# Mutating a minibinder against MacB

Our target was the bacterial macrolide export ATP-binding/permease protein MacB.

Target sequence: MTAPAITTAVAVDCRRVTKEFGSGDTRVLALRGVDLQVNYGEMTLLVGPSGCGKTTLISIIAGLLNPTAGEVKLLGQDLKQLRGGRLVNFRAQNIGFVFQQYNLLPALTAAENACVPLVIKGEYRHAAVKRAKEVLEEVGLGSRANAFPSQLSGGQQQRVAIARALIHQPRLLVCDEPTAALDAQSGQTVMQLITRVAVQHDRAVVVVTHDNRVFNYGDRIVHMVDGRVEKIEQGKQPEGRLETAGVSG

Starting minibinder: ESELRKIIRALVFLYMGYALMKAKKKDDDDNKELAKYIIDEAYEIADDSDNEDVDEYKEAIEKLAKR

Every structure and binding effect here was predicted, and none was measured.

## L20I

Relative to the starting design, our first baseline, L20I seemed to leave predicted complex formation essentially unaffected. In the binder's first helix, leucine and isoleucine both rested against the target's V119 and I120. That hydrophobic patch apparently accepted either branching pattern. The baseline kept its leucine.

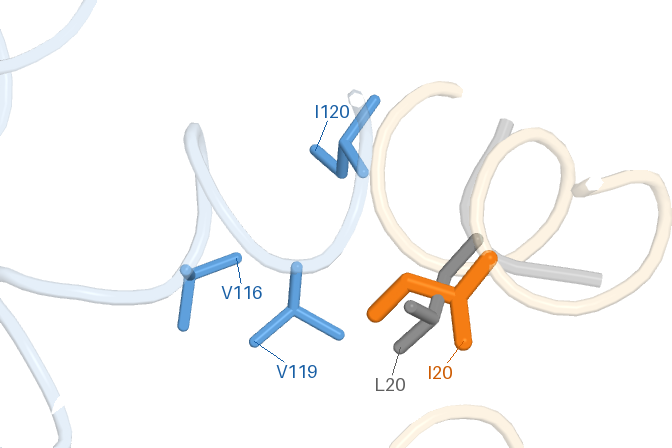
L20I, with the old side chain in gray, the new one in orange, and target residues V116, V119 and I120 in blue. These views use one predicted model apiece and draw its polar contacts as dashes; the discussion ignores those that don't recur across predictions.

## I8V

From what the model said, I8V likely enhanced binding. Isoleucine, also in the first helix, had touched the target's S59 and F97, while the shorter valine kept only F97. Losing a contact hardly explains a gain, though perhaps the smaller side chain fitted more comfortably. This variant became the baseline.

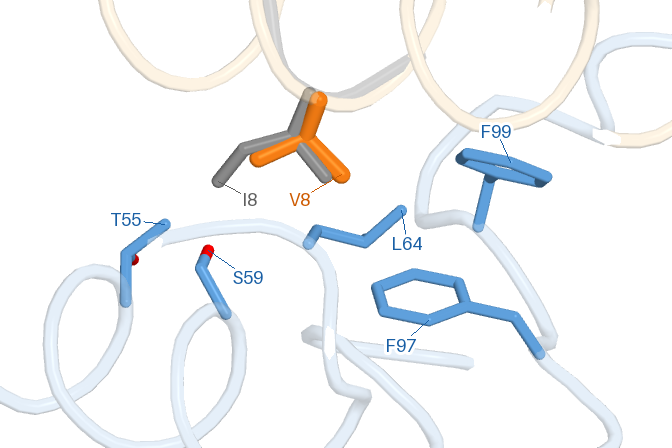
I8V among target residues T55, S59, L64, F97 and F99.

## R5E

There was reason to expect that R5E made binding weaker. Near the start of the first helix, arginine had formed a hydrogen bond to the target's T55 and a salt bridge with its D176. Glutamate lost both and brought a negative charge close to that aspartate, probably turning attraction into repulsion. Arginine stayed.

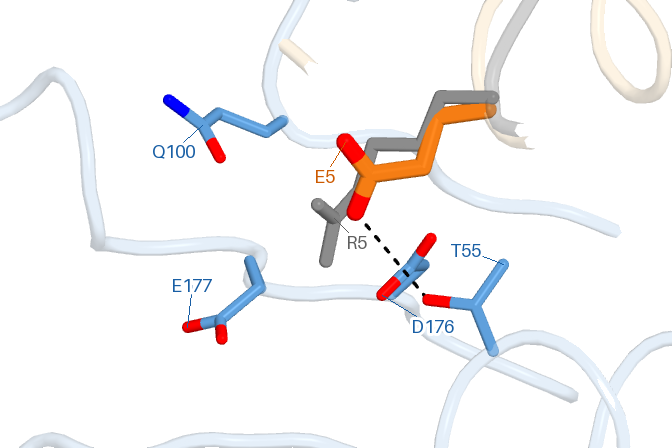
R5E beside target residues T55, Q100, D176 and E177.

## L4F/K25R

When L4F/K25R was applied, the hold on the target was predicted to weaken sharply. In the first helix, phenylalanine kept leucine's contacts with the target's T55 and T56 and added F21. In the loop after that helix, arginine lay along the target's G122, E123 and Y124, but lacked lysine's hydrogen bond to the G122 backbone. The bulkier ring or the missing bond might have been responsible, but we could not separate them. Neither mutation was kept.

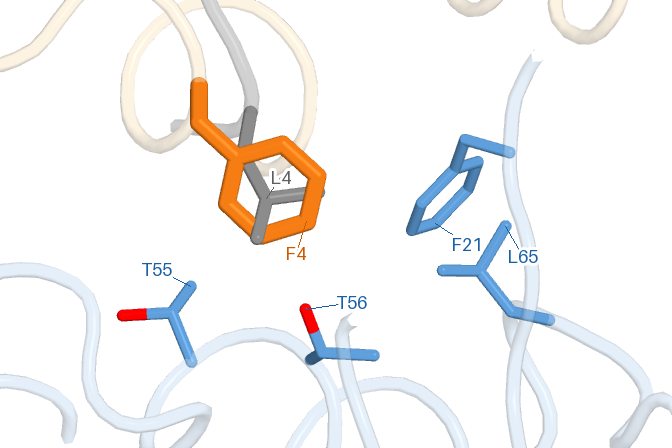
L4F with target residues F21, T55, T56 and L65.

## D30I

For D30I, predicted affinity declined steeply from the baseline. This aspartate in the second helix had only grazed the target's R125, whereas isoleucine settled against it. Why would closer contact hurt? Opposite charges attract even across a gap, so removing the acid may have cost more than the new contact returned. Aspartate remained.

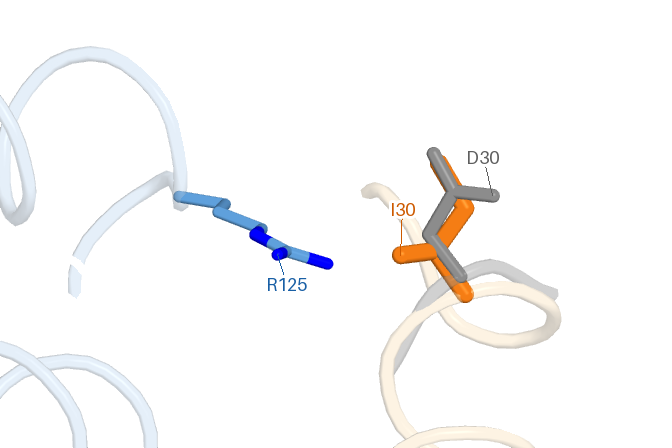
D30I next to target residue R125.

## A23N/I38V

The A23N/I38V variant was modelled to associate less readily than the baseline. In the binder's loop, asparagine exchanged alanine's contact with the target's I120 for a hydrogen bond to the backbone of neighboring V119. In the second helix, valine still met the target's L105, as isoleucine had. Reduced hydrophobic coverage at either site may have outweighed the new bond, and the pair was dropped.

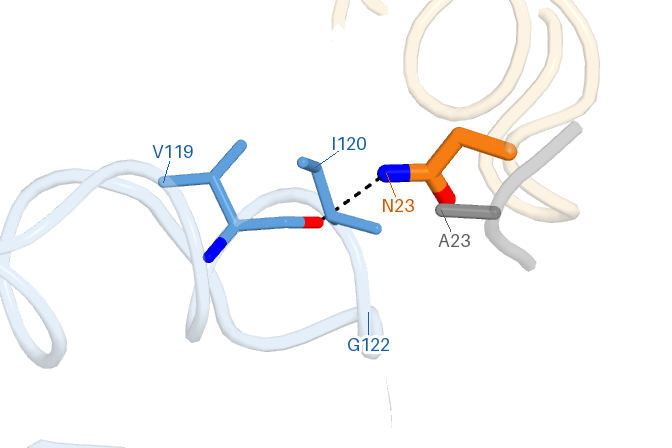
A23N near target residues V119, I120 and G122.

## R9N

Relative to the baseline, R9N seemed to strongly disfavor complex formation in the model. Like arginine, asparagine at this first-helix position touched the target's F99 and N103 and hydrogen-bonded to the latter, so the local contacts did not explain the drop. Farther away, among other shifts, the binder's K25 lost its hold on the target's G122 and Y124. Arginine was retained.

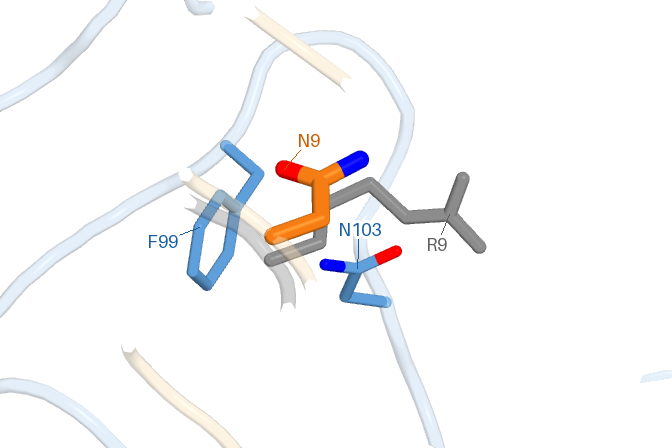
R9N with target residues F99 and N103.

## R9I

By the model's account, R9I likely diminished binding a great deal. Isoleucine still reached the target's F99 and N103, but its side chain could not form a hydrogen bond. The binder's R5 also lost its bond to the target's T55. Since asparagine had kept the N103 bond and still fared badly, arginine's length or charge probably mattered, and it stayed in place.

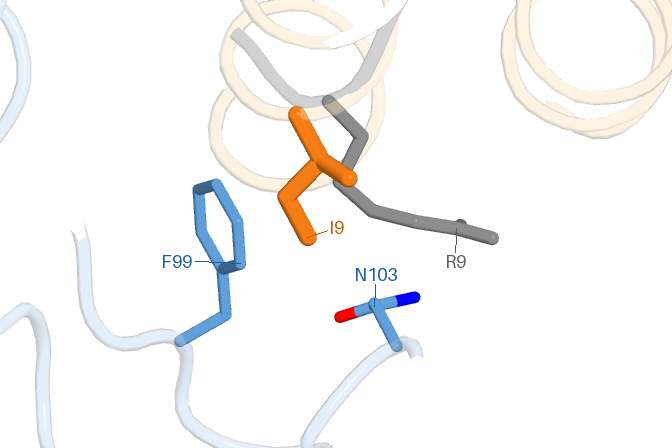
R9I with target residues F99 and N103.

## Y15L

The calculation gave reason to expect weaker binding from Y15L. From the first helix, tyrosine had spread across the target's L64, L87, V88 and R91. Leucine reached only R91, apparently giving up that broad contact with no polar interaction to replace it. The baseline did not change.

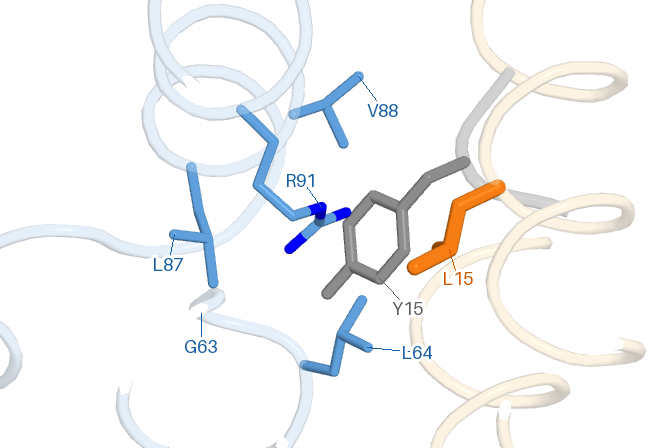
Y15L among target residues G63, L64, L87, V88 and R91.

## Y37L

With Y37L in place, contact with the target was expected to weaken greatly. This tyrosine in the second helix had covered L105, A107 and L108 in a target loop and hydrogen-bonded to the A107 backbone. Leucine merely brushed L105 and L108, probably because it was too short to span the gap. The variant was set aside.

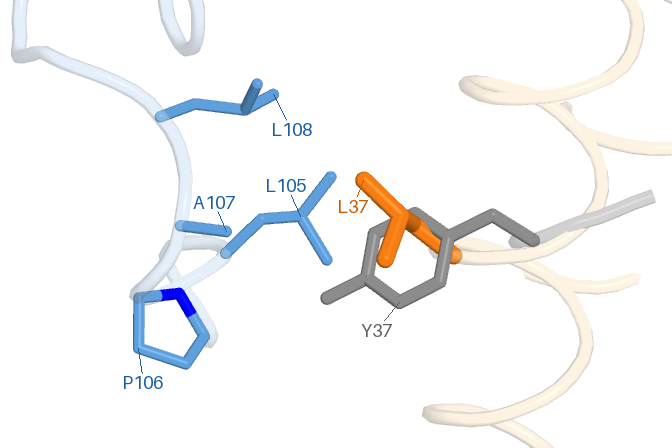
Y37L beside target residues L105, P106, A107 and L108.

## Y37F

Computed affinity for Y37F showed a decline from the baseline. Phenylalanine preserved the contacts with the target's L105, A107 and L108, but had no hydroxyl to bond to the A107 backbone. The penalty was milder than with leucine, suggesting that both ring and hydroxyl contributed. Tyrosine stayed.

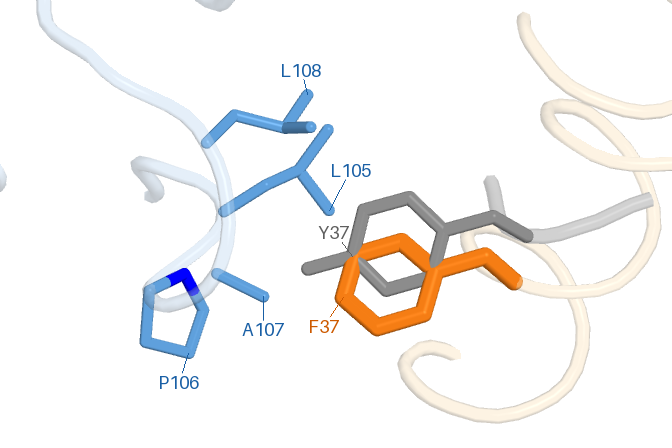
Y37F beside target residues L105, P106, A107 and L108.

## Y15N

The Y15N variant was predicted to associate more readily than the baseline. Asparagine surrendered much of tyrosine's hydrophobic contact, but stayed against the target's R91 and gained a hydrogen bond to its V88 backbone. Meanwhile, Y57 in the binder's third helix picked up contact with V88 and a hydrogen bond to R91.

Remember that leucine had also been smaller than tyrosine and had fared worse. The benefit therefore seemed to come from a well-placed polar group, perhaps helped by those new Y57 contacts. Y15N joined I8V in the baseline.

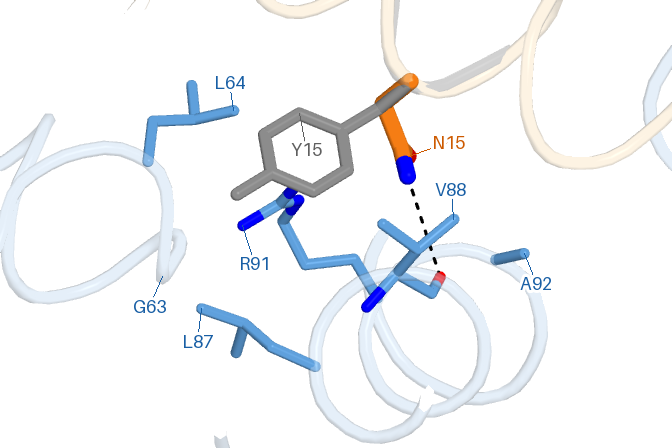
Y15N among target residues G63, L64, L87, V88, R91 and A92.

## N15K

Against this new baseline, N15K seemed to heavily disfavor predicted complex formation. Lysine traded the bond to the target's V88 backbone for bonds to the backbone of its G63 and L64, and placed a positive charge near its R91. The binder's Y57 also lost touch with V88. Hydrogen bonding alone was apparently not enough here, with charge repulsion a plausible cost. Asparagine was kept.

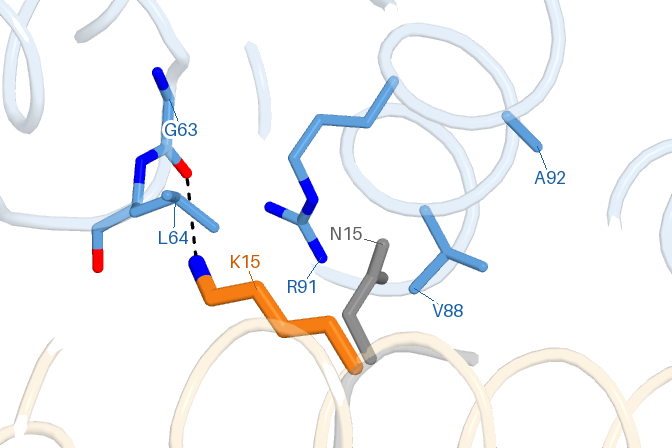
N15K among target residues G63, L64, V88, R91 and A92.

## M16R

According to the model, M16R likely diminished binding severely. Methionine in the first helix had leaned on the target's I120. Arginine kept that contact but also came up against the target's R164. A charge beside a hydrophobic residue, and close to a like charge, was probably a poor match, and methionine remained.

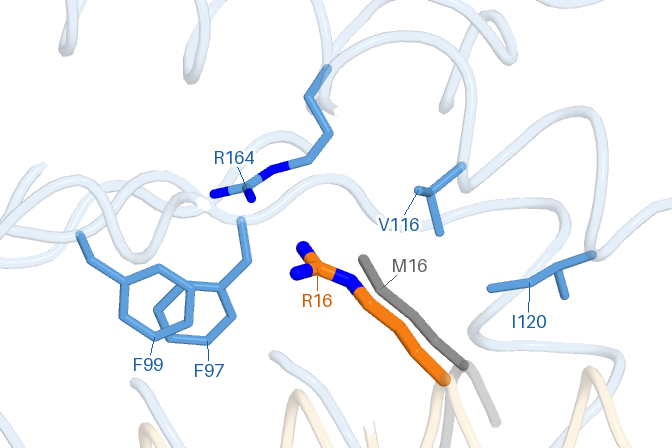
M16R with target residues F97, F99, V116, I120 and R164.

## A23S/D53E

There was reason to expect that A23S/D53E made binding stronger. In the binder's loop, alanine had rested on the target's I120, while serine only skimmed V119 and I120. In the third helix, aspartate had scarcely reached the target's L64 and L65. Glutamate, one carbon longer, lay against L65, formed a salt bridge with the target's K19 and hydrogen-bonded to its N66 backbone. The binder's N15 also gained a bond to the target's R91.

Glutamate's reach offered a tempting explanation, but neither mutation was tried alone, so the credit belonged to the pair. Both entered the baseline.

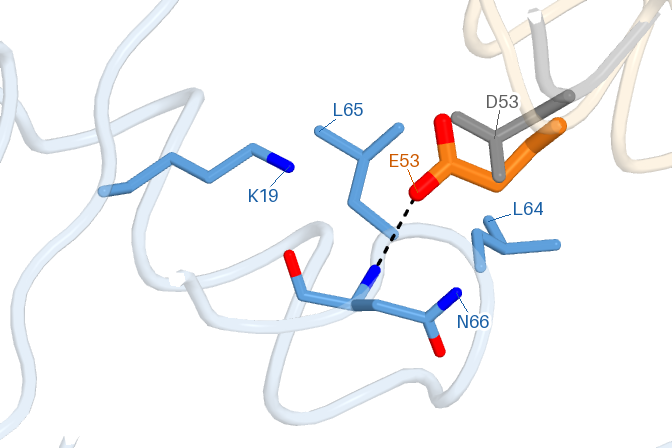
D53E with target residues K19, L64, L65 and N66.

## F13L

When F13L was applied, binding was predicted to persist about unchanged. Leucine in the first helix met the target's N103 and L105 just as phenylalanine had, suggesting that an aromatic ring was not essential there. The baseline kept phenylalanine.

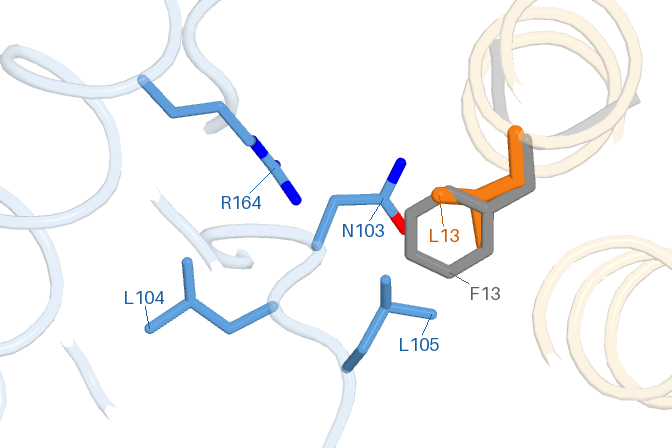
F13L near target residues N103, L104, L105 and R164.

## I8V/Y15N/A23S/D53E

The best design overall carried I8V/Y15N/A23S/D53E. It was predicted to bind far better than the starting design, and its interface was modelled with confidence.

Final sequence: ESELRKIVRALVFLNMGYALMKSKKKDDDDNKELAKYIIDEAYEIADDSDNEEVDEYKEAIEKLAKR

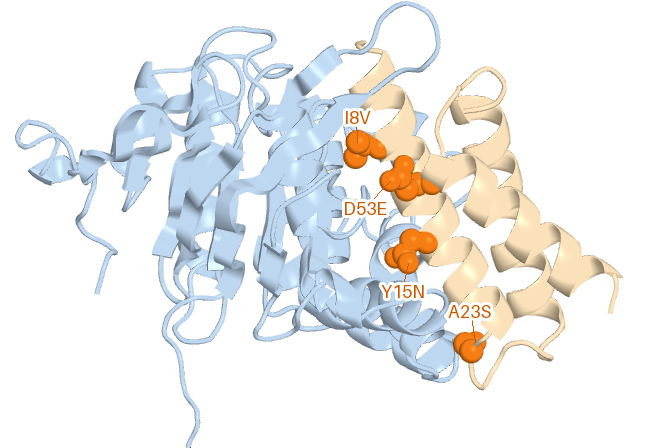
The whole final complex, with the target in pale blue, the binder in pale orange, and the side chains changed by I8V/Y15N/A23S/D53E as orange spheres.

So what did MacB want from a binder? The predictions favored a hydrophobic face on the first helix, where binder positions 4, 8, 12, 13, 16 and 20 met the target. Valine was preferred to isoleucine at 8, while 13 and 20 tolerated the hydrophobic swaps tried. On the second helix, they favored tyrosine at 37, with its ring on the target's loop and its hydroxyl at the A107 backbone.

Around those contacts, they favored polar side chains of suitable reach and charge. On the binder, that meant arginine at 5 facing the target's D176, arginine at 9 by its N103, neutral asparagine at 15 by its V88 and R91, and aspartate at 30 near its R125. Support for the binder's L4, S23, K25, I38 and E53 came only from paired mutations.

The predictions argued against putting like charges together, as happened at binder positions 5, 15 and 16, and against replacing polar groups with purely hydrophobic ones at 9, 15, 30 and 37. They favored keeping the hydrophobic face intact and placing polar groups where they could reach the target's backbone or an opposite charge.